Redesigning a Minibinder Against a Flavobacteriia Cytosolic Protein

The surface that the binder covered lay on a cytosolic protein from Flavobacteriia. It comprised a helix bearing both nonpolar and charged side chains, a neighboring patch built around a tyrosine, and a phenylalanine-rich stretch near the amino terminus. The structures and effects described here are computed predictions, plausible but untested.

Target sequence: MFKKFFKTNDSDKEIKNVPALSWKPLQSEAQLEDIKAQSNVRLQIIYKHSSSCGISSMVLRQLEKSLIEFNGRADFYFLDLLSFRSVSNEVASRFQVLHQSPQLILLKNDTVVAHDSHYDLLQLPIEKYL

Starting binder, 79 residues: MSEKKKEEAAKFIKFVLKYLEMGGEEGIESFLRSALKSDDEKEEFIKHLSMLFEYKGMPLTEEELEEIWQIFLKELKSQ

Structure prediction before any mutation:
């Protein structure tokens, strides 16, 4: 089903060693209190990942590229919707953000300061909220 | 095609182009060669384009899908 060009194209080439984004898994509702508290220290970024097919993979790869420069200046949480539906529902309820997938949610000082979905999330001005 | 559809199509094209550019000049050239050999890349492009526009409440006709594909190829060749 997937074509190599709508997935990563790195299997055919030697890949330069690029630092990976430091994702923290978001897998329990209990973590949400800590994330909210940590938003008073530095920007918290929650990424809700949809299916690994198609658009989701393309969004994720571009998002990782755009976020890498903010390593150490923000905390990045990866929420796998397929595996952790209840956590996703709690994120939507607790932070009052209508569920979308894929979705990026930015938290600072206990509040959601920005969110967007699909490929539009790639346009969020992260540096504005650091 | 409506102005809303044109604007969203431009966003989709830019999104796919940016993804392909992550593979460098060779990635773009390899995609072009593959797309000229078979319909596989076109079919995947159209599948994702159609799904997204249905999600956004702007379903595309077959003519509109073909038009957007041709615009994408033109943009890709100008890289």

At the outset, the binder's first helix laid Phe15 among the target's Ile55, Met58, Val59, Gln62, Tyr119 and Leu122. Its third helix ran past target Gly54, His118 and Asp120, while residues from three of its helices touched target Lys3, Phe5 or Phe6. Each step made a pair of swaps in the working design, the best binder found up to that point, and was judged against it.

In step 1, E8Q and E44R, when compared with the starting binder, produced looser predicted binding. Glu8, on the first helix, had hydrogen bonded to target Tyr119, and Glu44, on the third, had rested against target Phe6. Glutamine might have eased the repulsion between Glu8 and target Asp120, but the variant had no reliable docked position to show whether it did. Both swaps were discarded.

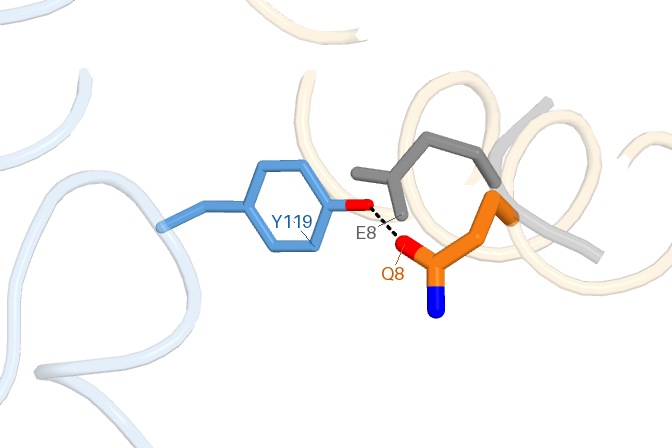
E8Q beside target Tyr119, with the old side chain in gray, the new one in orange and the target's residues in blue. Only one of the repeated predictions is pictured each time, with dashes for its possible hydrogen bonds; some don't hold up in repeat predictions, and the text doesn't count them.

The K11H and V16E variant of step 2 was predicted to bind less strongly. On the first helix, Lys11 had lain against target Tyr119 and formed a salt bridge with Asp120, whereas Val16 only grazed target Phe6. Histidine is shorter than lysine and mostly uncharged, and glutamate is costly to bury in place of valine. Either could explain the decline, but the variant's placement was uncertain, and it was dropped.

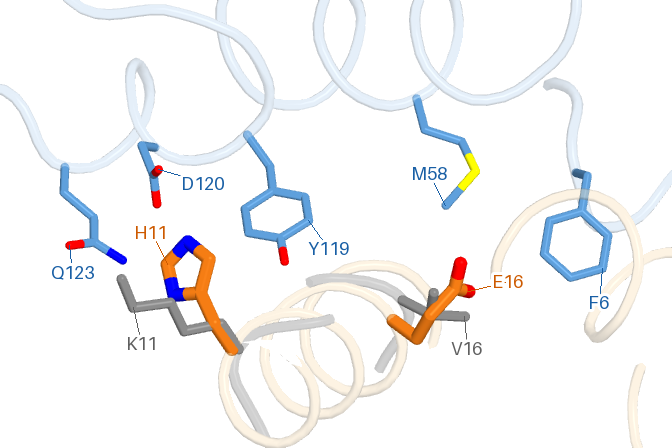
K11H and V16E laid onto the earlier pose, near target Phe6, Met58, Tyr119 and Asp120.

On a first reading of the prediction, S34Y and F45K in step 3 seemed to hurt binding badly. Ser34, on the second helix, had brushed target Phe5, and Phe45, on the third, had packed against target Phe6. No dependable complex emerged. Replacing an aromatic ring with a charge may have disturbed that packing or the binder's own core, and tyrosine may have been too bulky. Neither was kept.

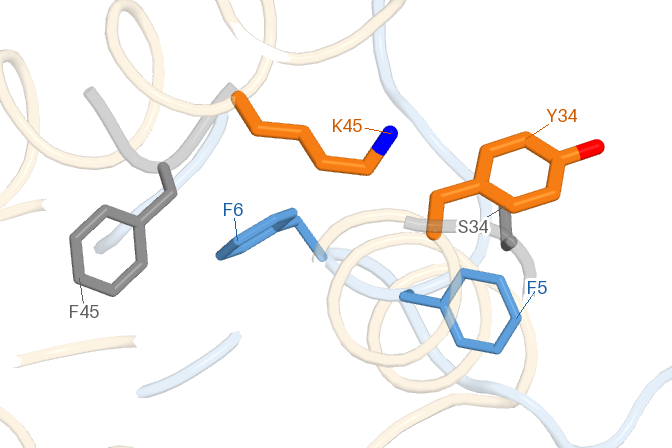
S34Y and F45K superimposed on the earlier pose, with target Phe5 and Phe6.

For predicted binding to the target, D40T and M51E in step 4 were beneficial. Both lay on the third helix. Asp40 had touched target Lys3, but Thr40 made no lasting contact, and neither methionine nor glutamate at position 51 held on to the target. The contacts therefore did not explain the gain. This variant became the working design.

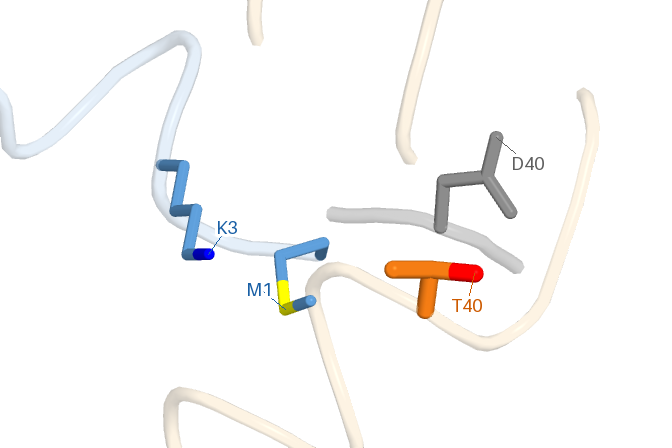
D40T near target Met1 and Lys3.

In step 5, the binder with K11I and F31M was predicted to underperform the working design by a wide margin. Lys11 still lay against target Tyr119, though now without its salt bridge, and Phe31, on the second helix, met target Phe5. Both replacements were nonpolar, yet branched isoleucine lacks lysine's reach and methionine lacks a flat ring. The variant could not be placed with confidence and was set aside.

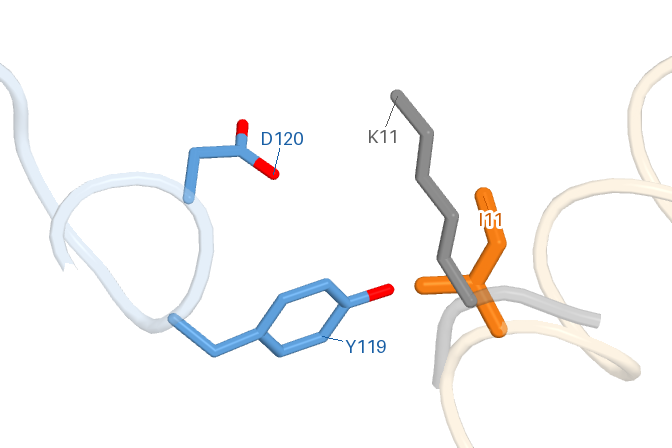
K11I beside target Tyr119 and Asp120.

K11W and S30A, compared with the working design in step 6, produced far looser modelled binding. Lys11 had contacted target Tyr119, and Ser30, on the second helix, had contacted target Phe5. Tryptophan can stack on tyrosine, but no convincing arrangement appeared. Its rigid bulk may have fitted poorly beside target Asp120, although the loss of the serine hydroxyl could also have mattered. The pair was rejected.

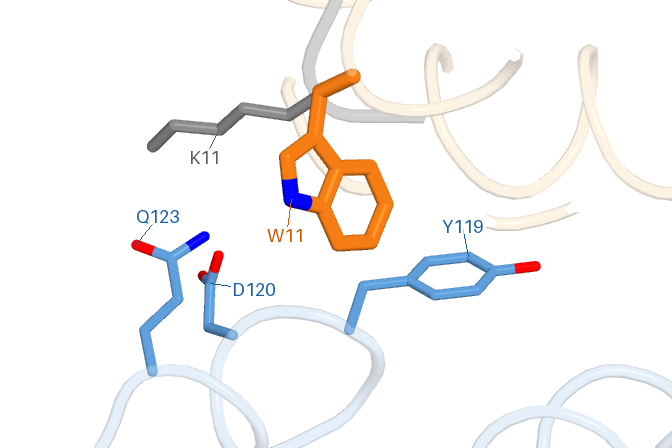
K11W among target Tyr119, Asp120 and Gln123.

The K18Y and F31S variant of step 7 was expected to bind much less strongly. Lys18, on the first helix, had leaned on target Gln62, and Phe31 on target Phe5. One swap put a stiff ring in place of a flexible chain, and the other removed a large nonpolar group that may also have supported the binder's fold. Without a trustworthy pose the causes could not be separated, and both were abandoned.

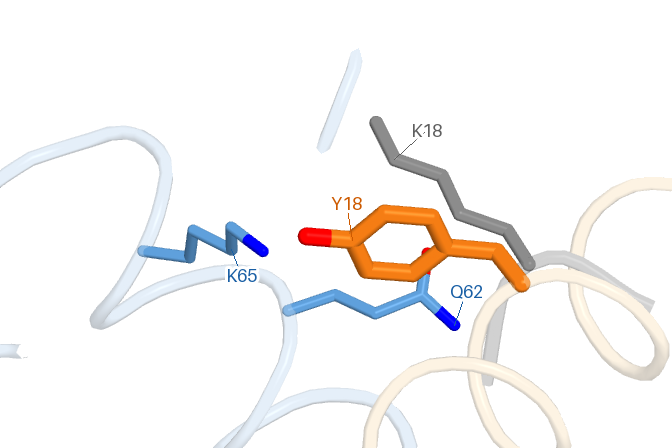
K18Y laid onto the earlier pose, next to target Gln62 and Lys65.

At first sight, K11E and E44K in step 8 seemed to hurt predicted binding. Glu11 packed against target Tyr119 as lysine had, and position 44 had no persistent contact before or after. The binder shifted, and its Phe31 and Glu41 left target Phe5. A negative charge at position 11, near target Asp120, was a plausible liability, though it was not tested alone. The working design stayed unchanged.

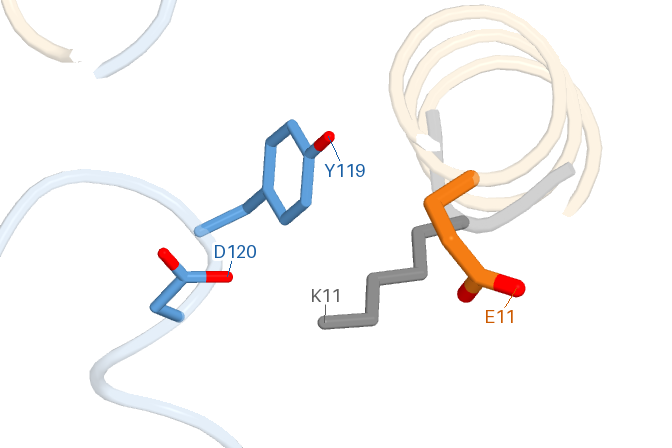
K11E with target Tyr119 and Asp120.

For binding to the target, E44K and H48N in step 9 were computed to be beneficial. Lys44 again had no stable partner, while Asn48, on the third helix, sat against target Gly54 and Ile55 as histidine had. The binder again shifted and released target Phe5, which suggested that this contact was dispensable. Glycine lets a neighboring helix approach closely, so the smaller asparagine may have fitted better, but its share of the gain was not isolated. Both swaps were carried forward.

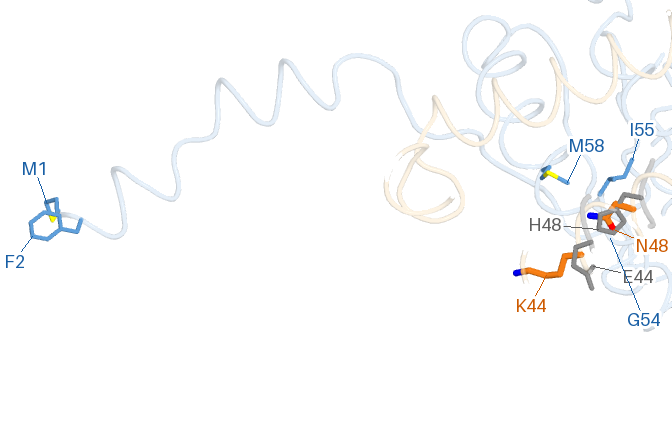
H48N and E44K, with target Met1, Phe2, Gly54, Ile55 and Met58.

In step 10, the binder with M22E and Y55N fell far short of the working design in predicted binding. Met22, on the first helix, had packed along target Arg61, Gln62 and Lys65. Glu22 kept the backbone hydrogen bond to Arg61 and exchanged the packing for a hydrogen bond to Gln62 and a salt bridge with Lys65. On the third helix, Asn55 still touched target His118 but lost tyrosine's hydrogen bond and packing with target Gln100. The binder's Phe15 and Lys18 also parted from Gln62. The new polar bonds apparently could not repay these losses, and the variant was discarded.

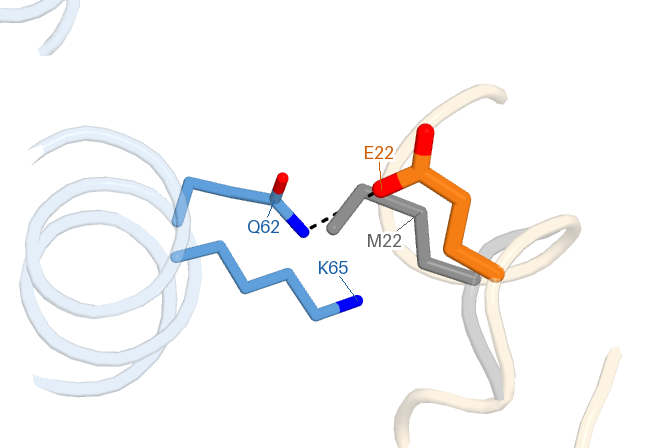
M22E near target Gln62 and Lys65, with the old binder laid onto the new pose.

Y19L and L52V in step 11, set against the working design, produced much looser predicted binding. Tyr19, on the first helix, had covered target Met58 and Arg61, and Leu52, on the third, had met target His118 and Tyr119. Leucine cannot offer the broad aromatic face that suits methionine and arginine, and valine shortened the side chain at position 52. The docking was too uncertain to assign blame, and neither swap was retained.

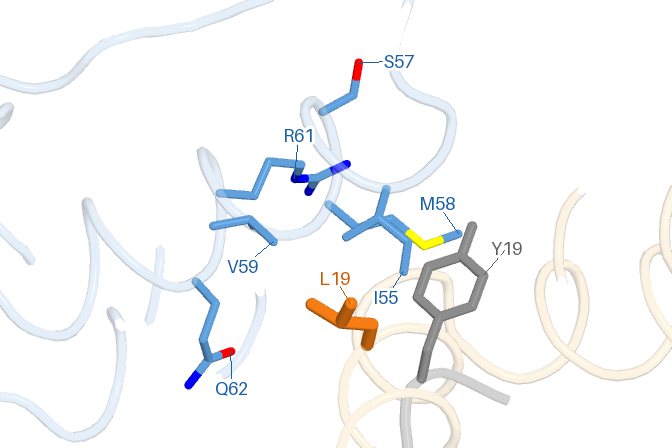
Y19L facing the target's helix, including Ile55, Met58, Arg61 and Gln62.

The G23E and L52T variant of step 12 was expected to bind far more strongly. Gly23, on the first helix, had scarcely reached target Arg61, whereas Glu23 formed a salt bridge with it. Thr52 preserved the packing on target His118 and Tyr119, and the binder's Lys56 now settled against Tyr119 too. Unlike M22E, G23E added a charge pair without giving up a packing side chain. Threonine resembles valine in size, so the failure in step 11 may have come from losing Tyr19 or from valine's lack of a hydroxyl. This became the working design.

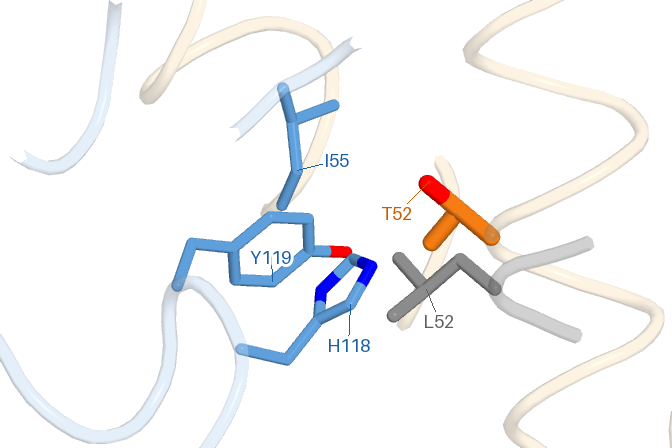
L52T with target Ile55, His118 and Tyr119.

A first look at F15A and Y19E in step 13 suggested serious harm to predicted binding. Phe15 had filled the largely nonpolar site between the target's helix and Tyr119, with Tyr19 alongside on target Met58 and Arg61. Alanine would leave that site mostly empty, and glutamate, though complementary to arginine, would cover methionine poorly. No credible pose remained, and the swaps were dropped.

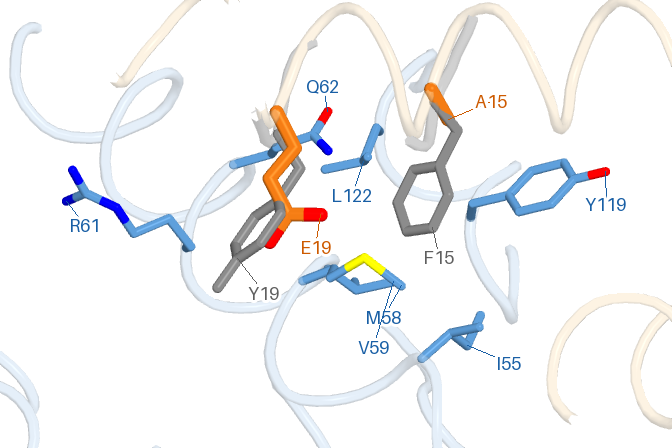
F15A and Y19E superimposed on the earlier pose, with target Ile55, Met58, Val59, Arg61, Gln62, Tyr119 and Leu122.

For modelled binding, E51T and K56R in step 14 were detrimental. On the third helix, Glu51 had only skimmed target Gly54, and Thr51 made no steady contact. Arg56 kept lysine's salt bridge with target Asp120 and added a hydrogen bond to His118, but no longer packed on Tyr119. The binder's Tyr55 also lost its hydrogen bond to target Gln100. These losses seemed to outweigh both the new bond and the separation of binder Glu8 from the like charge of Asp120, and the pair was not adopted.

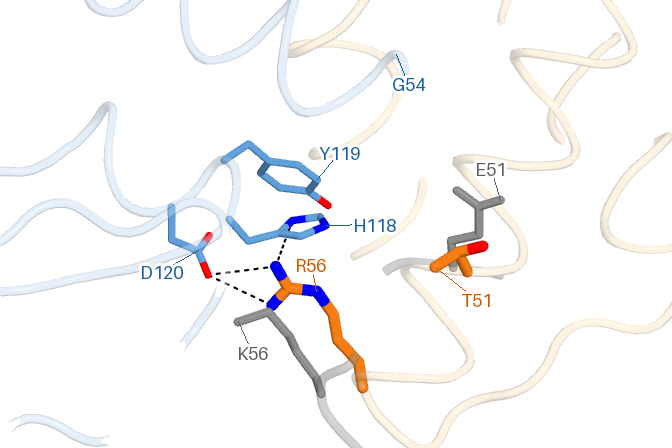
K56R and E51T, with target Gly54, His118, Tyr119 and Asp120.

In step 15, the binder with K11Y and F15Q was predicted to trail the working design badly. Both original residues had packed against target Tyr119, with Phe15 extending to Ile55, Met58, Val59 and Leu122. Glutamine would put a polar amide among these greasy side chains, and a tyrosine one turn away evidently offered no rescue. The variant found no well-defined position and was rejected.

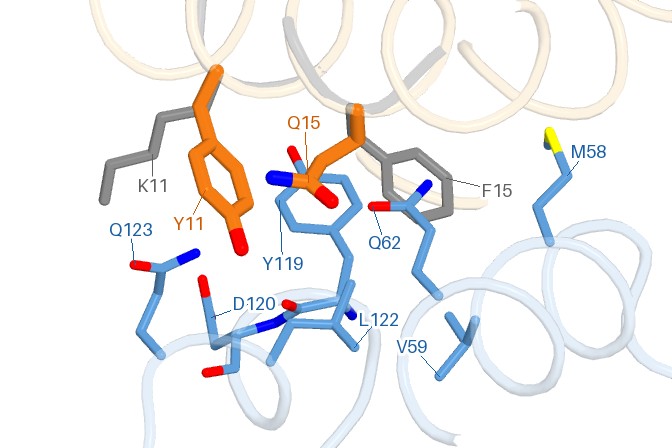
F15Q and K11Y laid onto the earlier pose, near target Met58, Val59, Gln62, Tyr119, Asp120 and Leu122.

F15M and N48M in step 16, when compared with the working design, produced far looser predicted binding. Met15 kept the backbone hydrogen bond to target Gln62 and still touched Ile55, Met58 and Tyr119, but lost the packing on Val59, Gln62 and Leu122. Met48 retained target Gly54 and Ile55 and reached Met58 as well. Nonpolar character was apparently not enough: methionine may have underfilled the first site, crowded the second, or both. Neither swap was kept.

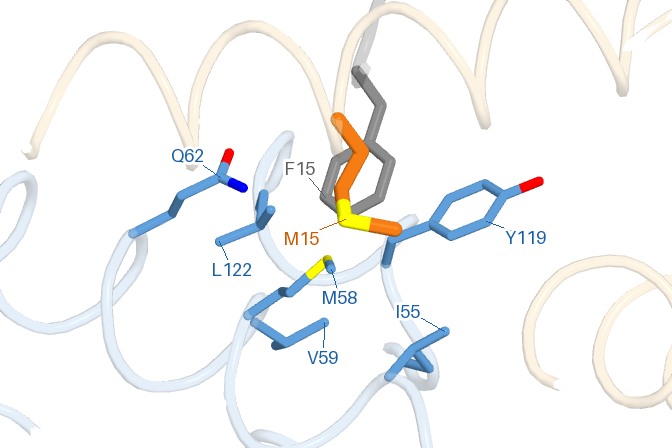
F15M among target Ile55, Met58, Val59, Gln62, Tyr119 and Leu122.

The N48H and T52L variant of step 17 was predicted to bind much less strongly. It restored two starting residues, which touched the same target partners as the smaller ones: Gly54 and Ile55 for His48, and His118 and Tyr119 for Leu52. The binder's Glu8 and Phe12 gained backbone hydrogen bonds to Tyr119, but its Lys56 lost its packing there. Because Lys44 and Glu23 remained, the decline showed that position 48, position 52 or both mattered in their own right, perhaps because smaller side chains let the third helix sit closer. The reversal was discarded.

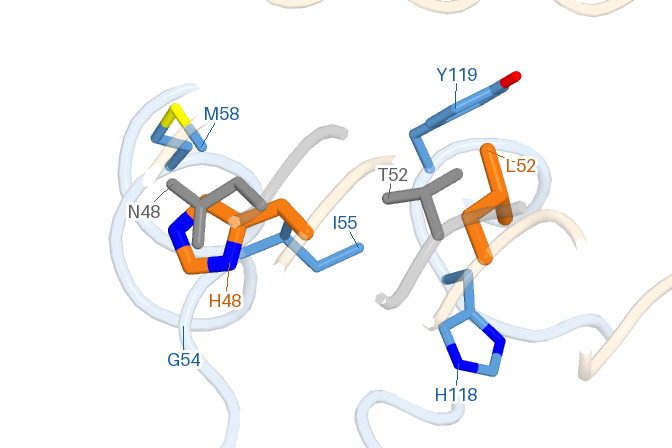
N48H and T52L, with target Gly54, Ile55, Met58, His118 and Tyr119.

The best design overall was that of step 12, carrying G23E, D40T, E44K, H48N, M51E and L52T. It was predicted to bind far better than the starting binder, through a confidently modelled interface.

Final binder: MSEKKKEEAAKFIKFVLKYLEMEGEEGIESFLRSALKSDTEKEKFIKNLSETFEYKGMPLTEEELEEIWQIFLKELKSQ

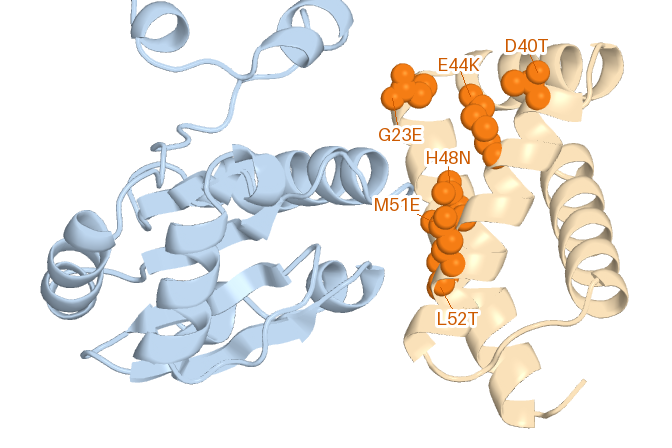
The whole final complex, with the target in pale blue, the binder in pale orange and the side chains that differ from the start as orange spheres.

The predictions favored an interface centered on binder Phe15, its ring seated among target Ile55, Met58, Val59, Gln62, Tyr119 and Leu122. Along the target's helix, they favored an aromatic Tyr19 over Met58 and Arg61, flexible Lys18 and Met22 against Gln62, and an acidic Glu23 paired with Arg61. Around target Tyr119, the preferred binder retained Glu8 for hydrogen bonding and Lys11 and Phe12 for packing. On its third helix, the compact polar Asn48 and Thr52 faced target Gly54 and His118 respectively, Tyr55 reached Gln100, and Lys56 both lay on Tyr119 and paired with Asp120. Contact with the target's amino-terminal stretch appeared unnecessary.

Since the swaps came in pairs, the cautions drawn from them are inferences. The predictions argued against smaller or polar residues at binder positions 15 and 19, replacing Lys11, adding bulk at 48 and 52 together, and trading established packing for an extra hydrogen bond or salt bridge.